The target is the flagellar assembly factor FliW from Campylobacter concisus: MIFSVKSPILGFEHIKTMELIELDKFFVKLASKDDETSFTMINPFALRSYEFDIPSYYEELMDIKESSQLRIYNIIVVALPLEKSTVNFVAPIVCNMDNMTLSQVVLDVTKYPQYGQAEMIENFIQK

The starting binder is an antibody Fv, with heavy and light variable domains: VH: QITLKESGPTLVKPTQTLTLTCTFSGFPSGPENIDDSWIRQPPGKALEWLASIDNGSFKKNNPSLKSRLTVTKDTSKNQVVLTMTNMDPVDTATYYCAREILGLFGLEYDFVWGQGTLVTVSS VL: DIQMTQSPSSLSTSVGDRVTITCRASQGINNNLAWYQQKPGKAPKLLIYAASNLQSGVASRFSGSGSGTDFTFTISSLQPEDVATYFCQQYFENPWTFGQGTKLEIK

Computed backbone of the complex, before any changes:
Amino acid sequence: MIFSVKSPILGFEHIKTMELIELDKFFVKLASKDDETSFTMINPFALRSYEFDIPSYYEELMDIKESSQLRIYNIIVVALPLEKSTVNFVAPIVCNMDNMTLSQVVLDVTKYPQYGQAEMIENFIQK
Amino acid sequence: QITLKESGPTLVKPTQTLTLTCTFSGFPSGPENIDDSWIRQPPGKALEWLASIDNGSFKKNNPSLKSRLTVTKDTSKNQVVLTMTNMDPVDTATYYCAREILGLFGLEYDFVWGQGTLVTVSS
Amino acid sequence: DIQMTQSPSSLSTSVGDRVTITCRASQGINNNLAWYQQKPGKAPKLLIYAASNLQSGVASRFSGSGSGTDFTFTISSLQPEDVATYFCQQYFENPWTFGQGTKLEIK
């Protein structure tokens, strides 16, 4: 699935087109079509209760409507073992599946104090 | 002690809109991919998948019924709601909700069904 | 849509007999195939997932094999409590589709 980037991933502002590749139900790869850059991302809803309001700036950029179908992923920093990998819950990747646009949405951390920039996957595992 | 409970009317008149609610409780926990579905079985016929909604509220509808179906999720109430418009006697069936559960790293799989509710469409 | 063709449509056999039911997908589905047991008036019960993996709490007389398009479900020795309708389901892609079922009876 190929997306047009409407608000860039921080530090990668040159990337305008990305391919989303589903690895499994938890992990996806987001690969640049403009260079060799790729990101590993995780489905946050598989880890925790995860809700936020999308700021109107991003909604206008991606033409998000109440009926829009969205997919949300969070970039991880991969570690070994994999459960030590950290998830950025403050800057979700929002994909509009109706028009194939995506943005990194930067959340107001004062509004969402429960979300961390680098939370380990193992913190969500229980026996 | 996982519980899926379907609730809603058992008798609906033709042309009316059906609303069914599935309430989930008793889920143990852990990182799991969850996909909630509505599935129906007309008397003596095969199961038919209707719609699904995942943890992120991404929806899929059976193409043959797409314009008639709406599925929504209320995570605060642990509920998934099916709305089906313009009911007809051929829609008489047992309606099930079900939860597909896939454990972290793909190690576990389950597909847990509710007991079902018979919905009769009759004038 | 992926069509699931199941055979036979009904089967009558004796306690202790080996039962074999087949399921064919209209296109490749890898091993994304499940087998269910459904008794009258009850919800389907998952027996086998990923074509061959026995679900927890399911008796070892049930087994499955196959990949791609051709799948087999086996009951090694039929028991009286196994009277039910059995059906396959693909979960490779949406819409999920189900076989028409095999009604199993004891003679």
């Amino acid at each position: 699935m190929i997306f047009s980037v409407k608000s860039p991933i921080l530090g990668f502002e040159h990337i305008k087109t990305m391919e989303l590749i589903e690895l499994d139900k938890f992990f996806v790869k987001l690969a640049s079509k403009d260079d060799e850059t790729s990101f590993t991302m995780i489905n946050p809803f598989a880890l925790r209760s995860y809700e936020f309001d999308i700021p109107s700036y991003y909604e206008e950029l991606m033409d998000i409507k109440e009926s829009s179908q969205l997919r949300i992923y969070n970039i991880i920093v991969v570690a070994l073992p994999l459960e030590k990998s950290t998830v950025n819950f403050v800057a979700p990747i929002v994909c509009n599946m109706d028009n194939m646009t995506l943005s990194q949405v930067v959340l107001d951390v004062t509004k969402y104090p429960q979300y961390g920039q680098a939370e380990m996957i193992e913190n969500f595992i229980q026996k | 002690q996982i519980t899926l409970k379907e609730s809603g009317p058992t008798l609906v008149k033709p042309t009316q809109t059906l609303t069914l609610t599935c309430t989930f409780s008793g889920f143990p926990s852990g990182p799991e991919n969850i996909d909630d579905s509505w599935i129906r079985q007309p008397p003596g016929k095969a199961l038919e998948w209707l719609a699904s909604i995942d943890n992120g509220s991404f929806k899929k509808n059976n193409p043959s019924l797409k314009s008639r179906l709406t599925v929504t999720k209320d995570t605060s109430k642990n509920q998934v709601v099916l709305t089906m418009t313009n009911m007809d006697p051929v829609d008489t069936a047992t309606y099930y909700c079900a939860r597909e559960i896939l454990g972290l790293f793909g190690l576990e799989y389950d597909f847990v069904w509710g007991q079902g509710t018979l919905v009769t469409v009759s004038s | 849509d992926i069509q699931m063709t199941q055979s036979p449509s009904s089967l009558s056999t004796s306690v202790g007999d080996r039962v074999t039911i087949t399921c064919r997908a209209s296109q490749g589905i890898n091993n994304n195939l499940a087998w269910y047991q459904q008794k009258p008036g009850k919800a389907p019960k998952l027996l086998i997932y990923a074509a061959s993996n026995l679900q927890s709490g399911v008796a070892s007389r049930f087994s499955g094999s196959g990949s791609g398009t051709d799948f087999t479900f086996t009951i090694s020795s039929l028991q009286p409590e196994d009277v039910a309708t059995y059906f396959c389901q693909q979960y490779f892609e949406n819409p999920w589709t189900f076989g028409q079922g095999t009604k199993l009876e004891i003679k």

The site on FliW offers hydrophobic side chains, including Phe26, Phe27, Phe45, Leu82 and Ile125, among polar ones such as Lys25, Asn43, Gln69 and Arg71. The antibody meets it with its three heavy-chain loops, CDR-H1, CDR-H2 and CDR-H3. Numbering runs sequentially along each chain and follows no antibody convention.

All structures and binding effects here are model predictions, and experiments might show something different. Each step is compared with the best design so far, the incumbent.

Does heavy-chain F58N, which removes a CDR-H2 ring resting against the target's Gln69, Arg71 and Met97, make a better binder? No, it is predicted to make a worse one. The variant cannot be placed reliably on the target, so we can only infer that the small amide fails to replace the ring's packing in this design.

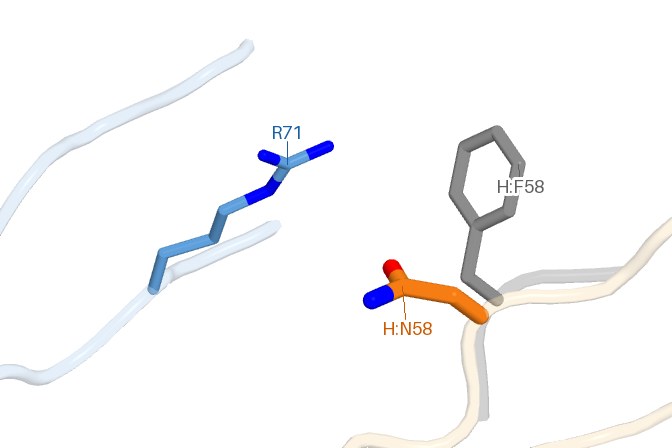
Heavy-chain F58N near target Arg71, with the old binder laid onto the new pose; the old side chain is gray, the new one orange and the target blue. Here and below, any dashes link polar atoms that lie close in one sampled model; the text follows the consensus of the predictions, so the two can differ.

Is heavy-chain K59Q+K60D worth synthesizing for tighter binding, given that Lys59 hydrogen-bonds through its backbone to target Gln69 and Lys60 lies near the similarly charged target Arg71? No, it is expected to bind worse. An acid near arginine sounds attractive, but no dependable pose emerges, and we cannot tell which substitution is responsible.

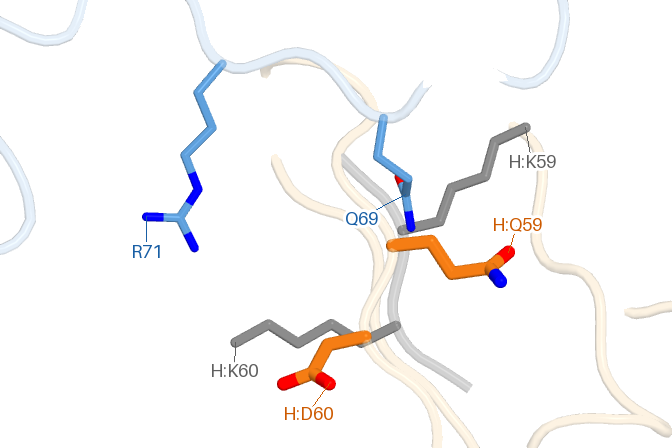
Heavy-chain K59Q+K60D with target Gln69 and Arg71.

What happens to the interaction when heavy-chain S29K replaces a CDR-H1 serine that hydrogen-bonds to target Gln126? It loosens in the prediction, and the starting design remains the incumbent. A long, charged lysine may be a poor stand-in for a short hydroxyl, though the pose is too uncertain to confirm this.

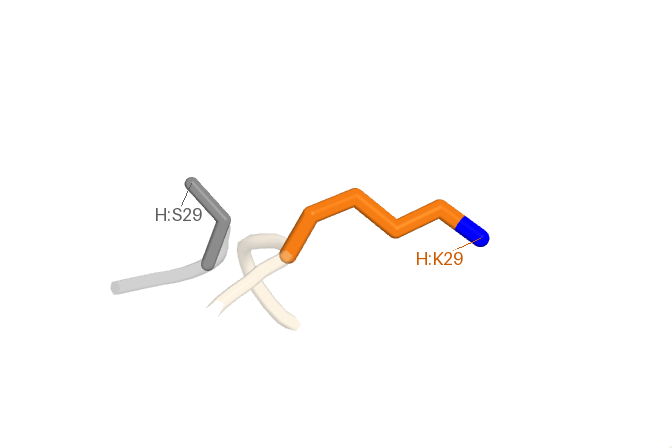
Heavy-chain S29K, with the old binder laid onto the new pose and no target residue close enough to draw.

Heavy-chain Gly56, in CDR-H2, only grazes the target's Phe45 and Leu70, so does G56Q improve the binder? Yes, predicted binding improves, and this becomes the incumbent. Glutamine hydrogen-bonds to target Asn43 and the backbone of Ile72, and packs against both residues as well as Phe45 and Arg71. It probably fills vacant space while satisfying polar partners. Nearby, heavy-chain Asn55 moves its hydrogen bond from the backbone of target Phe45 to Asn43, while heavy-chain Ser29 loses its bond to target Gln126.

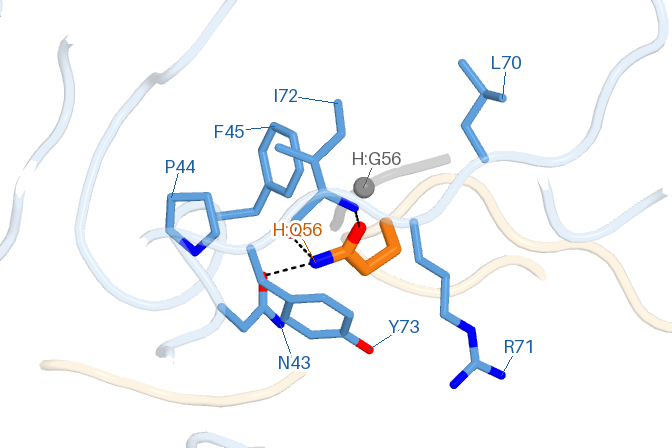
Heavy-chain G56Q among target Asn43, Phe45, Leu70, Arg71 and Ile72.

Would heavy-chain N55L be worth making, when the asparagine now bonds to target Asn43 and leans on Phe45? Likely yes, for a slight predicted gain, and it is carried forward. Leucine gives up the hydrogen bond and lies against target Phe45 and Ala46, which suggests that this nonpolar stretch of helix suits a nonpolar neighbor.

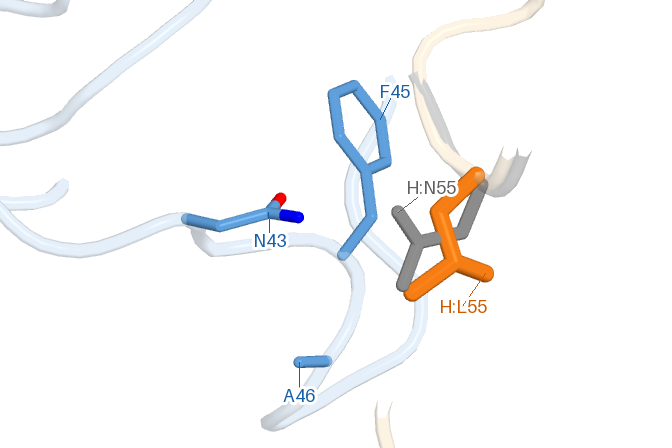
Heavy-chain N55L with target Asn43, Phe45 and Ala46.

What does heavy-chain F58N do in this incumbent, where the ring still covers target Gln69, Arg71 and Met97? Nothing notable: the modelled interaction holds, and phenylalanine stays. Asparagine hydrogen-bonds to target Arg71. Elsewhere, heavy-chain Asp54 loses its salt bridge to that arginine, and heavy-chain Asp35 gains one to target Lys25. The same substitution hurts the starting design, so the remodelled CDR-H2 may depend less on this ring.

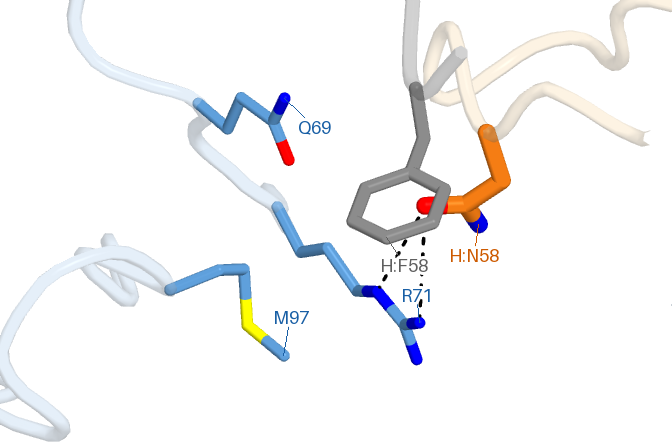
Heavy-chain F58N with target Gln69, Arg71 and Met97.

Does heavy-chain K60Y + light-chain F92L make a better binder, when neither old residue has a steady hold on the target? Yes, by prediction it does, and both substitutions join the incumbent. Heavy-chain Tyr60 hydrogen-bonds to target Arg71, whereas light-chain Leu92, in CDR-L3, makes no lasting contact. A neutral hydroxyl plausibly suits the arginine better than a positive charge does, but neither substitution is tested alone.

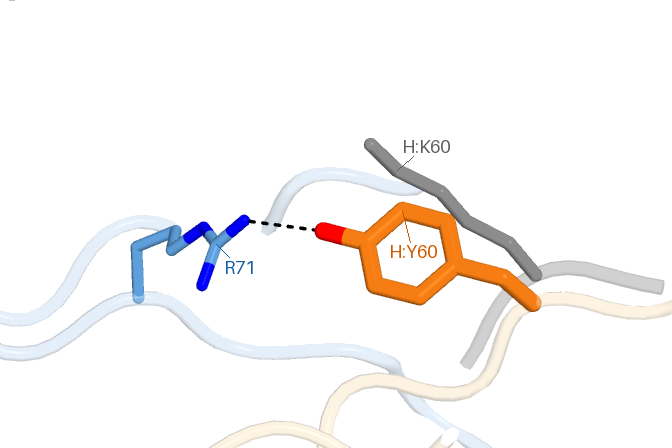
Heavy-chain K60Y with target Arg71.

In CDR-H3, heavy-chain Gly103 brushes target Phe26, and heavy-chain Leu104 rests on target Phe26 and Ile125. Should we synthesize G103V+L104D? No, it is predicted to bind far worse, and no trustworthy pose is found. Aspartate may be costly to bury against hydrophobic residues, and valine may restrict a loop that needs glycine's flexibility. Either could account for the loss.

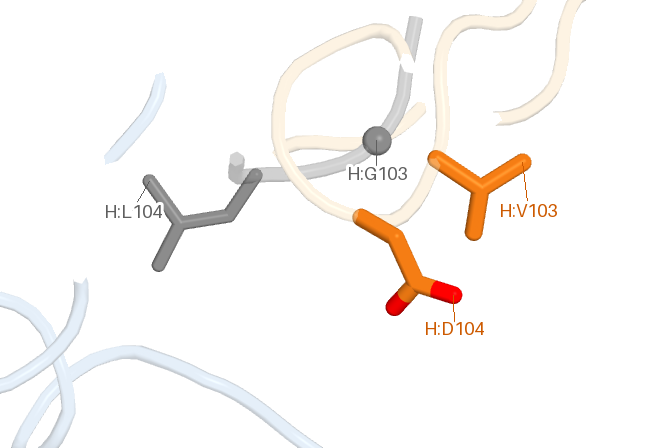
Heavy-chain G103V+L104D, with the old binder laid onto the new pose and no target residue within drawing distance.

How does heavy-chain Q56Y+L102W affect the interaction, replacing the glutamine bonded to target Asn43 and Ile72 and a CDR-H3 leucine lying on target Lys25 and Phe26? The computed interaction loosens. Tyrosine keeps the glutamine's contacts, but tryptophan loses target Phe26, and heavy-chain Asp54, Lys59 and Tyr60 lose their polar links to the target. Extra bulk at either position may push the loops out of place.

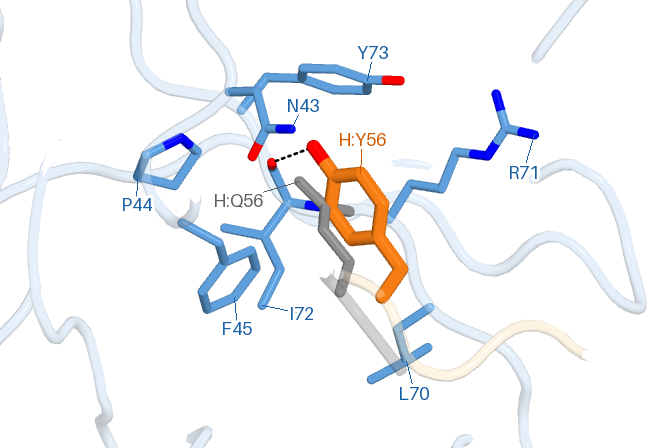
Heavy-chain Q56Y among target Asn43, Phe45, Arg71 and Ile72.

Does heavy-chain D35E, which lengthens the CDR-H1 acid paired with target Lys25, give a better binder? No, the prediction is for a far worse one. Glutamate finds no steady partner, heavy-chain Pro31 leaves target Phe124 and Ile125, and the backbone bond of heavy-chain Glu32 shifts from target Ala46 to Phe45. Since the charge is unchanged, the likely problem is geometry: one extra methylene seems enough to disturb the loop.

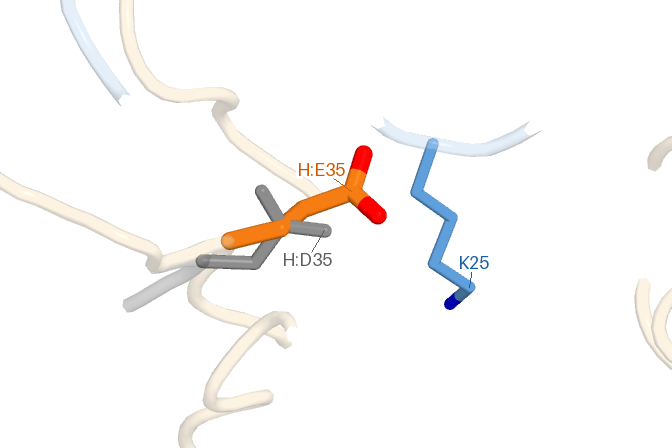
Heavy-chain D35E with target Lys25.

Is heavy-chain S57L, at a CDR-H2 serine that only skims target Gln69, worth synthesizing? Probably not, since predicted binding looks unchanged, and the incumbent stays. Leucine hardly reaches Gln69 either, so its added surface seems to go unused. Heavy-chain Asp54 and Tyr60 lose their links to target Arg71 without an evident cost.

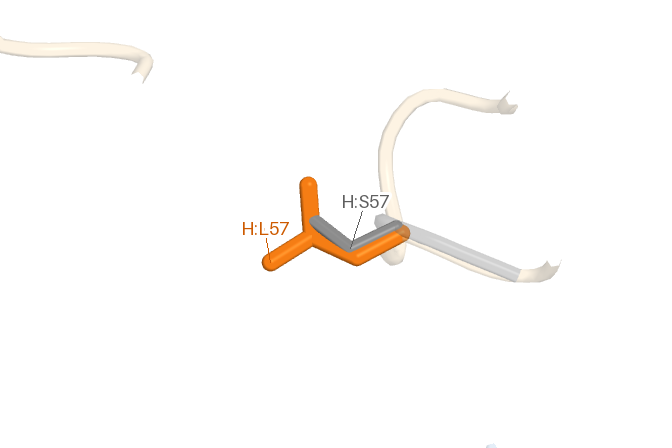
Heavy-chain S57L, with no target residue near enough to draw.

What does heavy-chain F105Y do to the interaction, adding a hydroxyl to the CDR-H3 ring that sits against target Phe27, Leu82 and Glu83? It is predicted to loosen it. Tyrosine keeps target Leu82 and hydrogen-bonds to Glu83 but loses Phe27, and heavy-chain Asp54 and Lys59 lose their polar links. The new bond apparently does not repay the contacts given up.

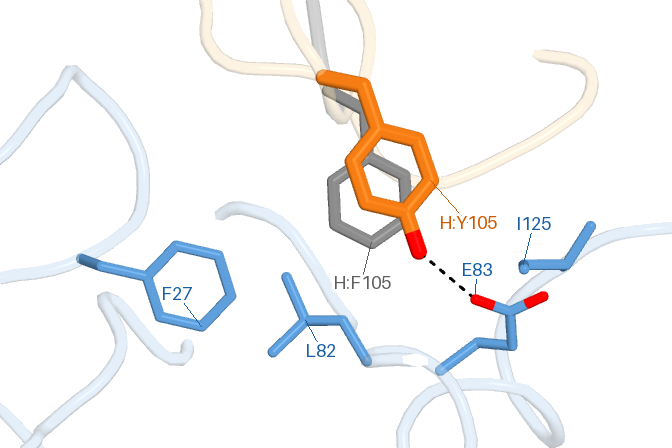
Heavy-chain F105Y with target Phe27, Leu82, Glu83 and Ile125.

Does heavy-chain S29L improve the binder, now that the serine makes only glancing contact with target Gln126? No, modelled binding is about the same, and the substitution is not kept. Leucine is just as peripheral, while heavy-chain Pro28 gains a backbone bond to target Gln126 and heavy-chain Leu104 slips off target Ile125. In this incumbent, position 29 seems to offer a nonpolar side chain little to grip.

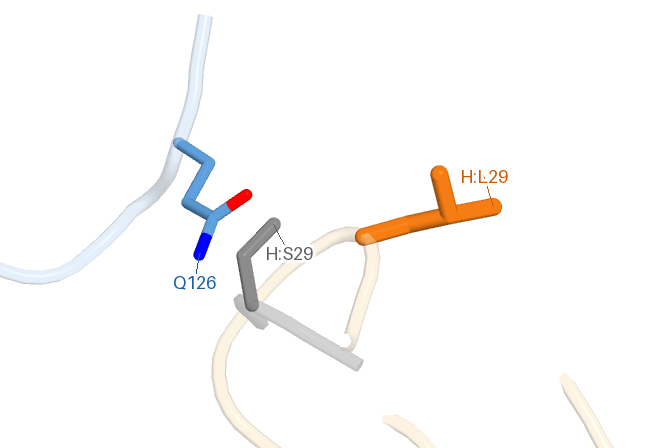
Heavy-chain S29L near target Gln126, with the old binder laid onto the new pose.

Is heavy-chain P31E worth making, when this CDR-H1 proline nestles against target Leu47, Phe124 and Ile125? No, it is expected to bind worse. Glutamate makes a backbone bond with target Ala46 and hydrogen-bonds to Gln126, and heavy-chain Gly30 gains backbone bonds too, but the proline's three hydrophobic contacts are gone. That packing, and perhaps proline's rigidity, seems to be worth more than the added hydrogen bonds.

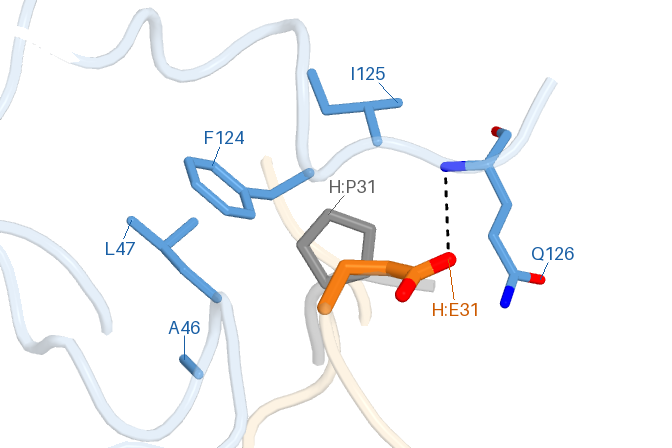
Heavy-chain P31E among target Ala46, Leu47, Phe124, Ile125 and Gln126.

What becomes of the interaction when heavy-chain Q56L puts leucine in place of the glutamine bonded to target Asn43 and the backbone of Ile72? It loosens greatly in the prediction, and the variant has no reliable pose. Leucine is similar in size, but its side chain cannot hydrogen-bond, so filling this space probably helps only if the polar partners are satisfied.

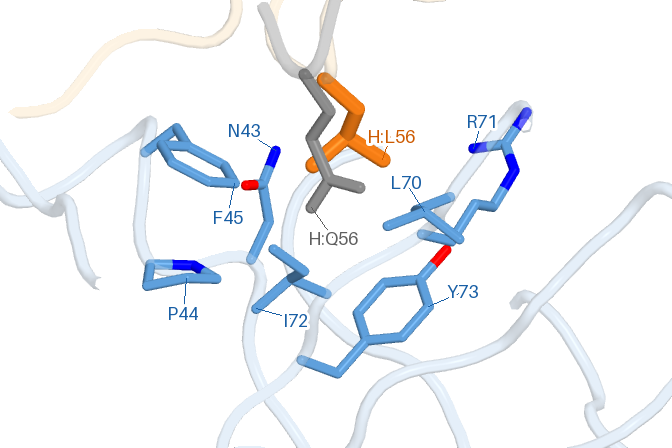
Heavy-chain Q56L among target Asn43, Phe45, Leu70, Arg71 and Ile72.

Does heavy-chain E32F+S57N make a better binder, given that Glu32 bonds backbone to backbone with target Ala46 and Ser57 scarcely meets target Gln69? Yes, it is predicted to, and both substitutions enter the incumbent. Each new residue repeats its predecessor's contact, while heavy-chain Pro31 loses target Phe124 and heavy-chain Gln56 loses target Arg71. The contacts do not explain the gain, and neither substitution can take the credit alone.

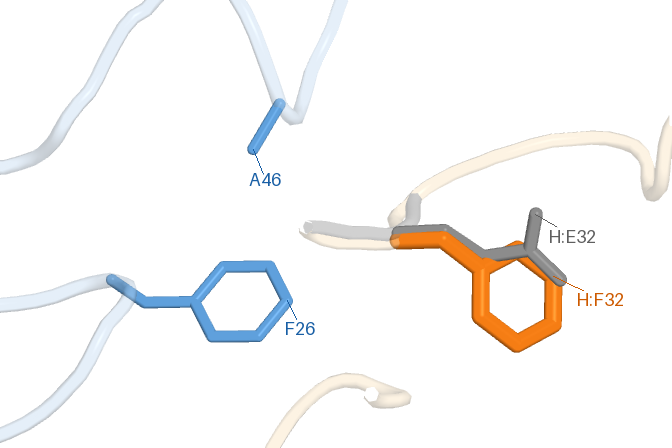
Heavy-chain E32F with target Phe26 and Ala46.

Should we synthesize heavy-chain F32V, which shrinks the new phenylalanine whose backbone holds target Ala46? Likely yes: predicted binding is slightly better, and this becomes the incumbent. Valine keeps the backbone bond, and heavy-chain Pro31 regains target Phe124. The smaller side chain may let the loop settle more closely.

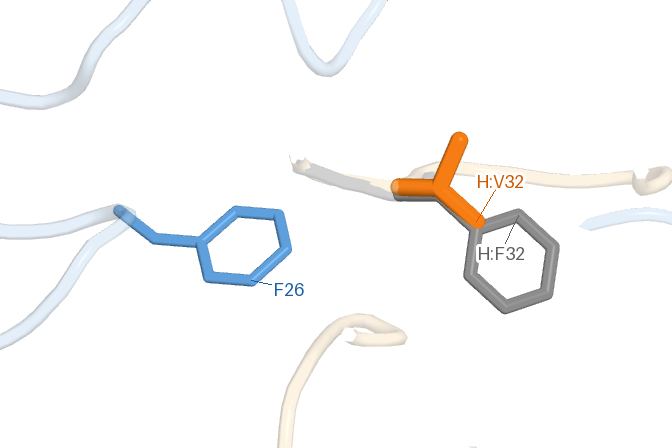
Heavy-chain F32V with target Phe26.

The best design overall carries heavy-chain E32V+N55L+G56Q+S57N+K60Y and light-chain F92L. It is predicted to bind far better than the starting design, although its modelled interface is only moderately certain.

Its sequence is: VH: QITLKESGPTLVKPTQTLTLTCTFSGFPSGPVNIDDSWIRQPPGKALEWLASIDLQNFKYNNPSLKSRLTVTKDTSKNQVVLTMTNMDPVDTATYYCAREILGLFGLEYDFVWGQGTLVTVSS VL: DIQMTQSPSSLSTSVGDRVTITCRASQGINNNLAWYQQKPGKAPKLLIYAASNLQSGVASRFSGSGSGTDFTFTISSLQPEDVATYFCQQYLENPWTFGQGTKLEIK

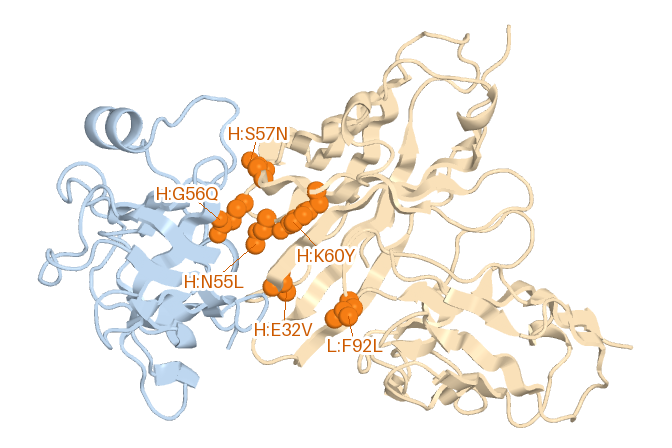
The whole final complex, with the target pale blue, the binder pale orange and the side chains that differ from the start as orange spheres.

So what does FliW want from a binder? The predictions favor an interface carried by the heavy chain, with nonpolar side chains on the target's nonpolar patches. Heavy-chain Pro31 covers target Leu47, Phe124 and Ile125, and heavy-chain Leu55 covers target Phe45 and Ala46. Heavy-chain Leu102, Leu104 and Phe105 spread over target Phe26, Phe27, Leu82 and Ile125.

They also favor polar groups with the proper reach: heavy-chain Asp35 for target Lys25, and heavy-chain Gln56 for target Asn43 and the backbone of Ile72. Heavy-chain Asp54, Phe58 and Tyr60 surround target Arg71, though these contacts appear more negotiable. Heavy-chain position 32 binds through its backbone, with valine slightly preferred to phenylalanine.

In the heavy chain, the predictions argue most strongly against a longer acid at 35, leucine at 56, and valine at 103 together with aspartate at 104. They also discourage enlarging 56 and 102 together, and trading hydrophobic packing for hydrogen bonds at 31 or 105.